# Reading a minibinder interface, substitution by substitution

Our target was an EndoU domain-containing protein from Arthropoda.

Target sequence: MKCLFNEDRQAFKEWLAKTWFTLYSRGFRTKSSSAFEHVFLGELKQNQVSGLHNWLFFNDQEKNNNLNYMGWMRYEDFGKGSLLKLHYTWKNVDKPVGTLFVGTSPELELSLYSICYLARPGEKCNFKLNGKPLFIQSYTFTGPKSQKLIGSIYPGV

Starting minibinder: DPVKKVYRLMRFLYRVAKDEGLVDEEVEREYEEYEREYEEVKKMNEDEQLQELIELAFFLAKLLRLILYSQ

Backbone model:
Amino acid sequence: MKCLFNEDRQAFKEWLAKTWFTLYSRGFRTKSSSAFEHVFLGELKQNQVSGLHNWLFFNDQEKNNNLNYMGWMRYEDFGKGSLLKLHYTWKNVDKPVGTLFVGTSPELELSLYSICYLARPGEKCNFKLNGKPLFIQSYTFTGPKSQKLIGSIYPGV
Amino acid sequence: DPVKKVYRLMRFLYRVAKDEGLVDEEVEREYEEYEREYEEVKKMNEDEQLQELIELAFFLAKLLRLILYSQ
């Protein structure tokens, strides 16, 4: 029956919204960003680039001349995607070392981040893909009602 | 318990996809295989559990793709 379908979609939407789209302050200023905005779209704060760990947004910003790629320091291919450690400027702010998954779909990135947040919140989430060690690091944020939220999350080697 | 939480997420996504008629025999077989493994995964140590859950991430991504890109 169709009622069960709507409830399942609503529950999924509520989980997604809570985990990735709850707005909260990341500094001294106003409440202005969600975990999704930070991780997937990036932020500028006090002459620093924060977040920006999604290659599709990275590519979009480069195409629009907002981002200047300046080379990579490390590249690890794990078969269904890669991890890249790189240097760039974004909106004329220098990012000496950034990381992002490359060639991975947004749904895969979201799934990997969500699993690591659930399993290793606030810690290095060490695992292997195609025999290659990598980690996902999260930082938790405690919201106004003592709820636990993703502060930041990103891949590393 | 992260194993329980991740399996709950998998079940939610599978249910949504199935209710929309997006699940074929291959996806159903894959889902049933993960469900059969649940009790064994719960018995693993924390590092082994994490590795199993990371493998499950690829199935979660498949389910999300079905739901998000269905016509």
């Amino acid at each position: 029956m169709k009622c069960l379908f709507n409830e399942d979609r609503q529950a999924f939407k509520e989980w997604l919204a809570k985990t990735w789209f709850t707005l909260y302050s990341r500094g001294f200023r106003t409440k202005s960003s969600s975990a999704f905005e930070h991780v997937f779209l990036g932020e500028l704060k006090q002459n620093q680039v924060s977040g920006l760990h999604n290659w599709l947004f990275f590519n979009d910003q480069e195409k629009n001349n907002n981002l200047n790629y300046m080379g990579w320091m490390r590249y690890e291919d794990f078969g269904k995607g890669s991890l890249l450690k790189l240097h760039y400027t974004w909106k004329n702010v220098d990012k000496p070392v950034g990381t992002l998954f490359v060639g991975t779909s947004p749904e895969l990135e979201l799934s990997l981040y969500s699993i690591c947040y659930l399993a290793r919140p606030g810690e290095k989430c060490n695992f292997k893909l195609n025999g290659k060690p990598l980690f996902i690091q999260s930082y938790t944020f405690t919201g106004p009602k003592s709820q636990k939220l993703i502060g930041s999350i990103y891949p590393g080697v | 318990d992260p194993v329980k939480k991740v399996y709950r997420l998998m079940r939610f996504l599978y249910r949504v996809a199935k209710d929309e008629g997006l699940v074929d025999e291959e996806v159903e077989r894959e889902y049933e295989e993960y469900e059969r493994e649940y009790e064994e995964v719960k018995k693993m140590n924390e590092d082994e559990q994490l590795q199993e859950l990371i493998e499950l991430a690829f199935f979660l991504a498949k389910l999300l793709r079905l739901i998000l890109y269905s016509q």

Every structure you will meet here, and every gain, loss or tie in binding, was computed rather than measured.

## 1. P2M

With P2M, the binder was predicted to hold the target less firmly than the starting design, our current lead. P2, at the beginning of binder helix 1, had rested against target A119. With methionine, no reliable complex emerged, so we can only infer that the compact, rigid proline suited this spot better than a long, flexible chain. We kept proline.

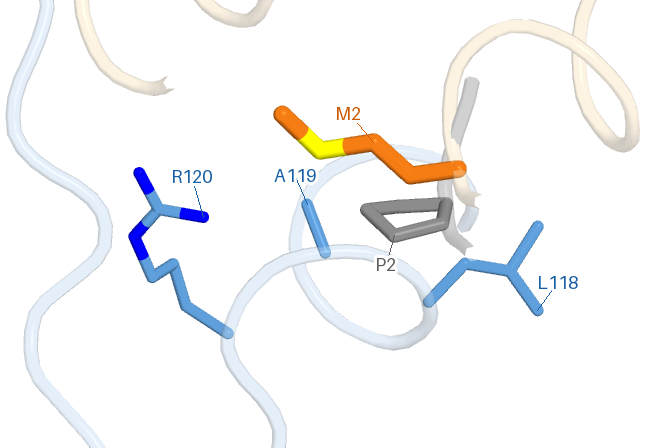
P2M near target L118, A119 and R120, with the old side chain gray, the new one orange and target residues blue. Here and below, any dashes link polar atoms that lie close in one sampled model; some don't hold up in repeat predictions, and the text doesn't count them.

## 2. L68F

Variant L68F behaved in the model as a binder equivalent to the current lead. L68, late in binder helix 3, had no consistent target contact, and phenylalanine only grazed target F12. The ring apparently buried too little surface to matter, and leucine stayed.

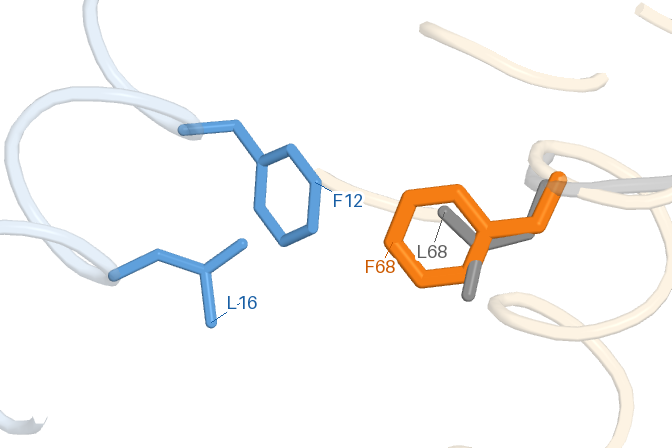
L68F with target F12 and L16.

## 3. R15K

Against the current lead, R15K likely tied on binding. In binder helix 1, R15 had formed a salt bridge with target D8, whereas lysine leaned on target F5. Elsewhere, binder Y69 gained a hydrogen bond to target E107, and binder K5 lost touch with target L118. These changes may have balanced, or the bridge may have counted for little. Arginine remained.

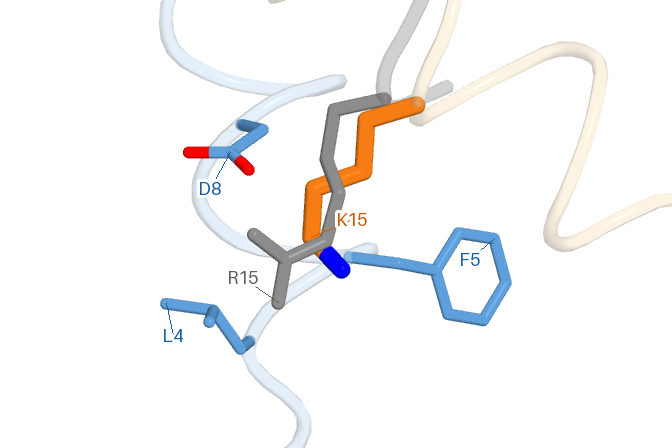
R15K with target L4, F5 and D8.

## 4. A57L

The complex formed by the target and the binder bearing A57L was likely looser than with the current lead. A57, in binder helix 3, had nestled against target S111 and L112. The leucine variant could not be placed with confidence. Presumably the helices sat too close to admit more than a small side chain, and we kept alanine.

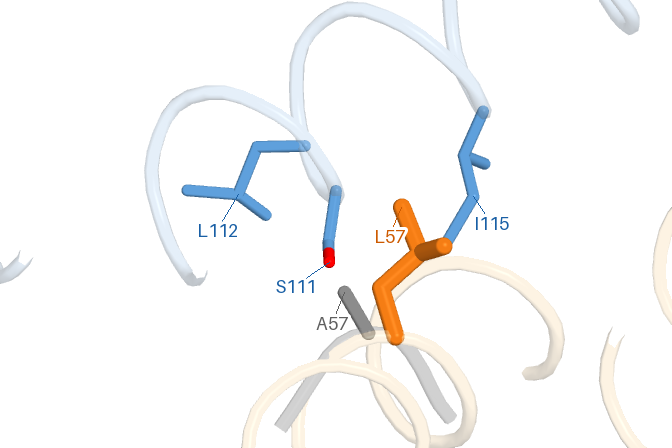
A57L, laid onto the earlier design's pose, with target S111, L112 and I115.

## 5. Q51E

With Q51E in place, the binder was predicted to underperform the current lead. Q51, in binder helix 3, had hydrogen-bonded to the backbone of K128 in a target strand, while glutamate left the binding arrangement uncertain. Notice that the two side chains are nearly the same shape, but glutamate is charged and normally cannot donate a hydrogen bond. Either difference could explain the setback. Glutamine stayed.

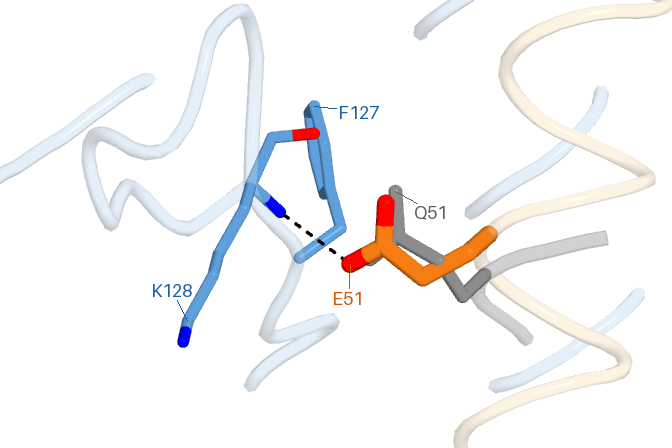
Q51E with target F127 and K128.

## 6. E20K

With E20K, the binder was expected to hold the target just as firmly as the current lead. E20, in binder helix 1, had made a salt bridge with target R9, and lysine found no lasting partner. Since even reversing the charge was tolerated, that bridge probably contributed little. The substitution was not carried forward.

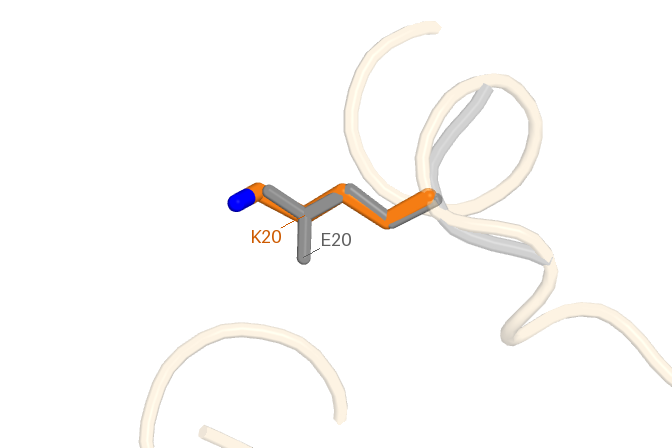
E20K, with the old binder laid onto the new pose and no target residue close enough to be drawn.

## 7. D19L

Variant D19L behaved, computationally, as the equal of the current lead. D19, in binder helix 1, had touched target F5. Leucine reached both F5 and D8 of the target, and binder I67 picked up target F12. The contacts do not explain why this brought no gain. We stayed with aspartate.

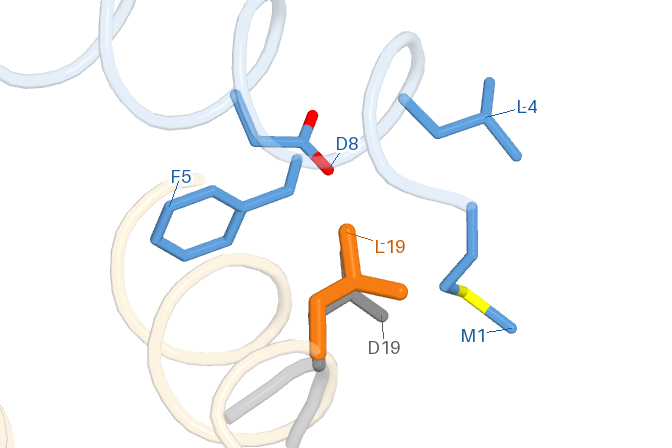
D19L with target M1, L4, F5 and D8.

## 8. R15I

Against the current lead, R15I was likely a draw on binding. Isoleucine gave up the salt bridge from binder R15 to target D8 and merely brushed target F5 and D8. Put this beside R15K: the bridge disappeared both times with no predicted cost, which suggests it was dispensable. The lead kept its arginine.

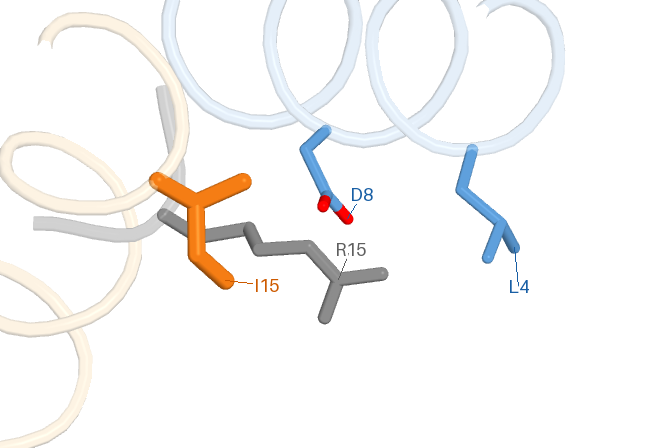
R15I with target L4 and D8.

## 9. I54N

The complex with the binder bearing I54N was likely looser than with the current lead. I54, in binder helix 3, had lain against target L112 and F127, where a helix meets a strand. Asparagine yielded no trustworthy model of the complex. A polar amide would be costly to bury in so hydrophobic a patch, which plausibly explains the loss. Isoleucine was retained.

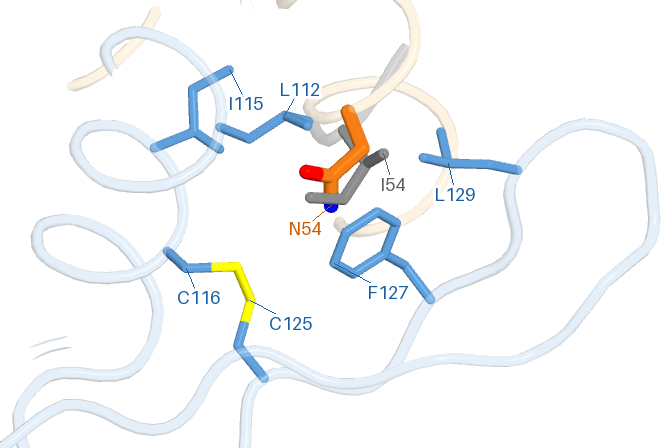
I54N with target residues including L112, I115, F127 and L129.

## 10. L64F

With L64F in place, the binder was predicted to outperform the current lead by a wide margin. L64, in binder helix 3, had contacted target E107. Phenylalanine instead settled among target F12, W15, L110 and S111, and its broad ring probably filled an aromatic, largely hydrophobic pocket that leucine had left unused.

The changes extended beyond that pocket. Binder V6 and L9 gained contact with target L118, and binder F12 with target A11, while binder D47 lost its salt bridge to target R120. This candidate became the current lead.

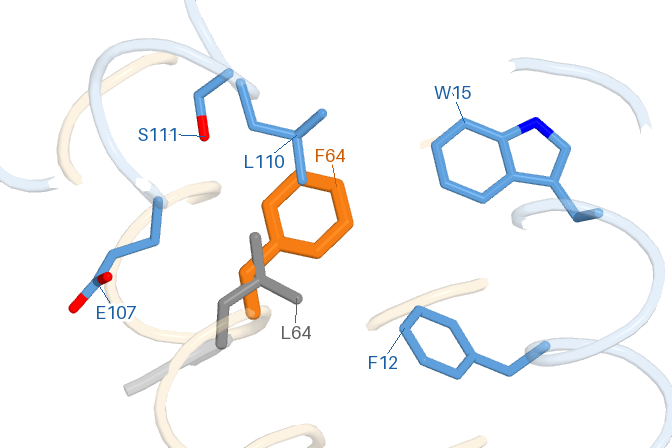
L64F with target F12, W15, E107, L110 and S111.

## 11. L50I

With L50I, the binder was modelled as holding the target just as firmly as the current lead. L50, in binder helix 3, had touched target R120 and C125. Isoleucine kept only R120, and the backbone hydrogen bond between binder E46 and target R120 also went. This region seemed to tolerate some reshaping. Leucine stayed.

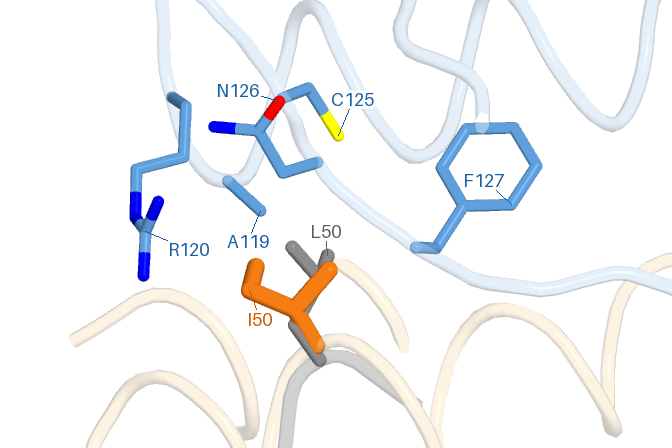
L50I with target residues including R120, C125 and F127.

## 12. D24S

Variant D24S behaved in the prediction as a binder equivalent to the current lead. Position 24 lay in a binder loop, and neither aspartate nor serine made sustained contact with the target, so there was probably little to win or lose. We left the lead alone.

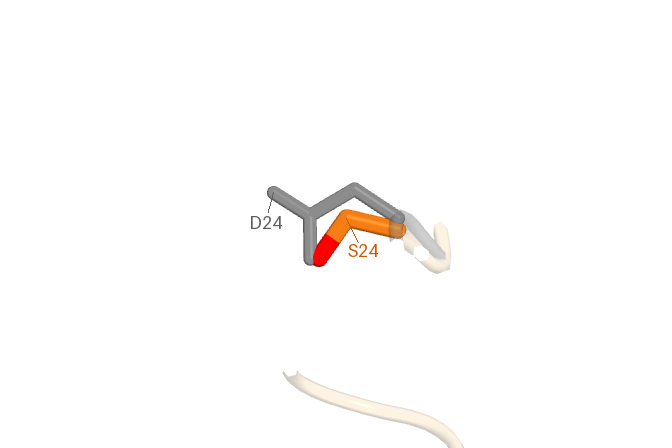
D24S, with no target residue close enough to be drawn.

## 13. L22K

Against the current lead, L22K likely tied on binding. L22, in a binder loop, had just skimmed target R9. Lysine brought a positive charge near that arginine, which also lost its contact with binder E20 and its hydrogen bond with binder S70. You might expect a penalty, but exposed, flexible charges can be screened by water, perhaps explaining the tie. Leucine remained.

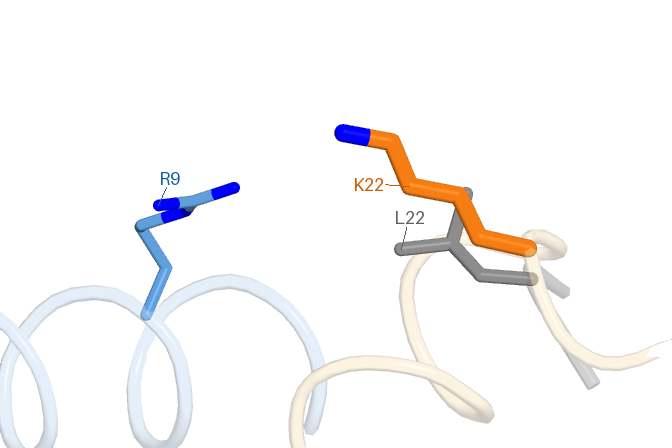
L22K with target R9.

## 14. A61L

The complex with the binder bearing A61L was likely far looser than with the current lead. A61, in binder helix 3, had fitted against target E107 and L108 and made a backbone hydrogen bond with target S111. With leucine, no dependable binding arrangement was found. As at binder position 57, one turn away, the extra bulk probably kept the helix from seating. We kept alanine.

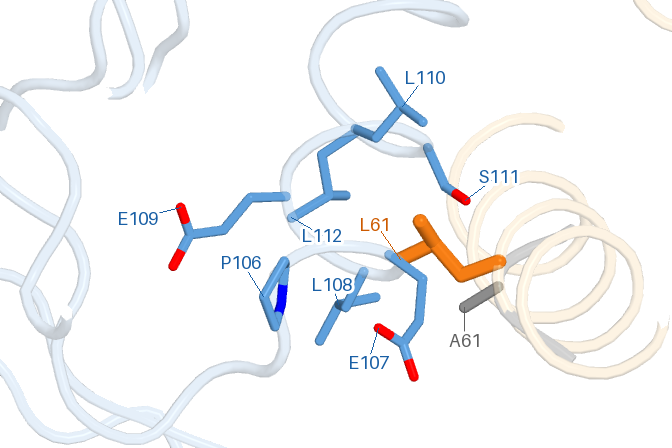
A61L, laid onto the earlier design's pose, with target residues including E107, L108 and S111.

## 15. F12L

With F12L in place, the binder was predicted to outperform the current lead. Both chains had a phenylalanine at 12, and this substitution changed the binder's, in helix 1. That ring had contacted target A11, F12 and W15; leucine kept A11 and F12. Binder V16 shifted from target F12 to target R9, and binder S70 lost its hydrogen bond to that arginine.

The contacts alone do not explain the gain. One possibility is that a smaller side chain eased crowding around target F12 and W15, which binder F64 also touched. This candidate, carrying L64F and F12L, became the current lead.

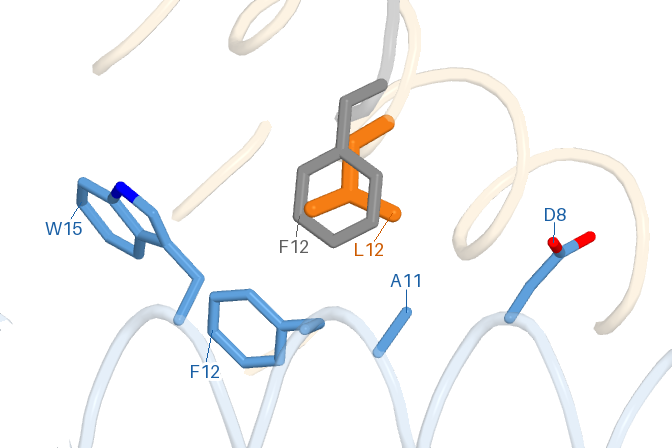
Binder F12L with target D8, A11, F12 and W15.

## 16. E46K

With E46K, the binder was expected to hold the target as firmly as the current lead did. Position 46, early in binder helix 3, kept its backbone hydrogen bond to target R120, which probably explains why the charge reversal mattered so little. Binder D47 regained its salt bridge to target R120, while binder D19 lost contact with target F5. Glutamate stayed.

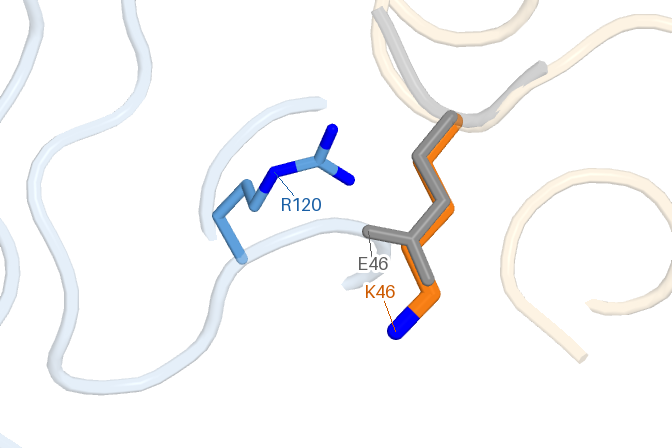
E46K with target R120.

## 17. F64Y

Variant F64Y behaved in the model as a compromised binder relative to the current lead. Binder position 64 still met target F12, L110 and S111, but tyrosine lost target W15 and added a hydrogen bond to target S114. Binder D19 also parted from target F5. The new bond may not have repaid the cost of burying a hydroxyl and disturbing the ring's fit. We kept phenylalanine.

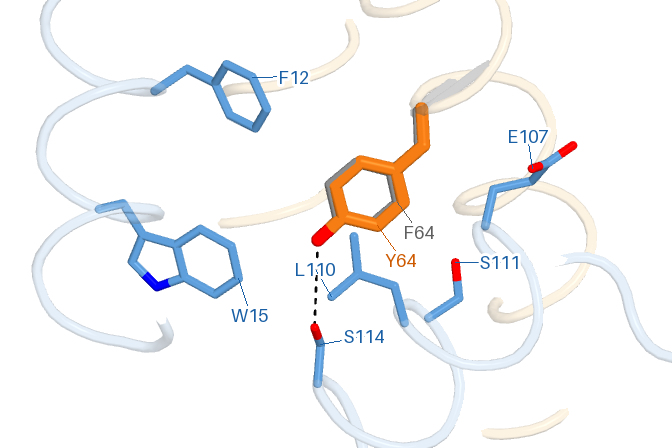
F64Y with target F12, W15, E107, L110, S111 and S114.

## 18. E46Q

Against the current lead, E46Q likely came out even on binding. Glutamine preserved the backbone hydrogen bond from binder position 46 to target R120. Negative, positive and neutral side chains had now fared alike, as you would expect if the side chain played little part. The lead was unchanged.

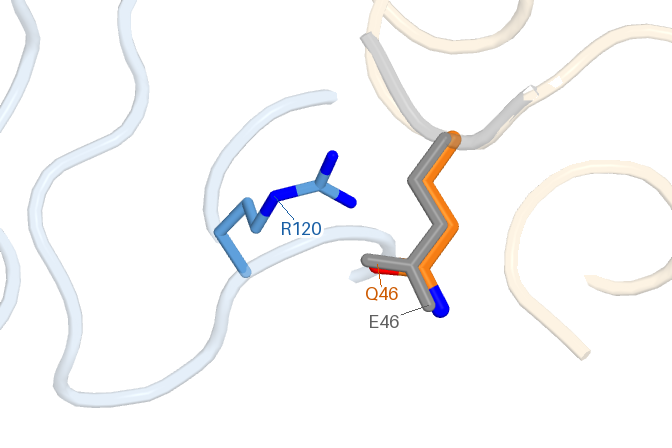
E46Q with target R120.

## 19. Y69H

The complex with the binder bearing Y69H was likely no different in tightness from that with the current lead. Near the end of binder helix 3, histidine took over tyrosine's hydrogen bond to target E107, so either polar ring seemed adequate. Binder R65 lost its salt bridge to target E107, while binder F64 gained contact with that glutamate and binder S70 recovered its hydrogen bond to target R9. Tyrosine stayed.

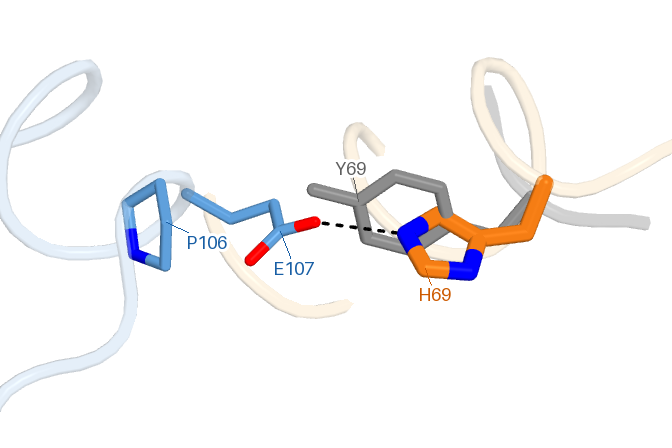
Y69H with target P106 and E107.

## What this target wants from a binder

The best design overall carried L64F and F12L. Its interface was modelled with confidence, and it was predicted to bind far better than the starting design.

Final minibinder: DPVKKVYRLMRLLYRVAKDEGLVDEEVEREYEEYEREYEEVKKMNEDEQLQELIELAFFLAKLFRLILYSQ

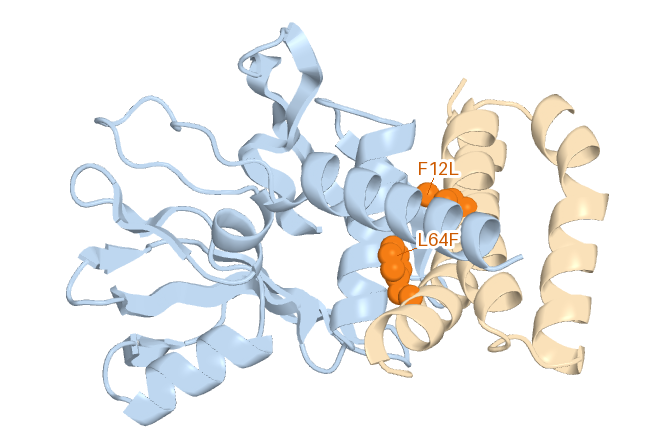
The whole final complex, with the target pale blue, the binder pale orange and the side chains that differ from the start as orange spheres.

So what should you take away? The predictions favor a closely fitted binder helix 3. Position 64 did best with phenylalanine in the pocket formed by target F12, W15, L110 and S111, ahead of both leucine and tyrosine. Binder position 54 favored hydrophobic isoleucine against target L112 and F127, positions 57 and 61 favored small alanines, and position 51 favored glutamine for its hydrogen bond to the backbone of target K128. In binder helix 1, proline was preferred at 2, and leucine at 12, at least with F64 present.

The predictions argue against bulk at binder positions 57 and 61, a polar amide at 54, a negative charge at 51 and a hydroxyl on the ring at 64. They were largely indifferent to the substitutions tried at binder positions 15, 19, 20, 22, 24, 46, 50, 68 and 69, even when salt bridges disappeared. Above all, they favor hydrophobic side chains sized to the space the target offers.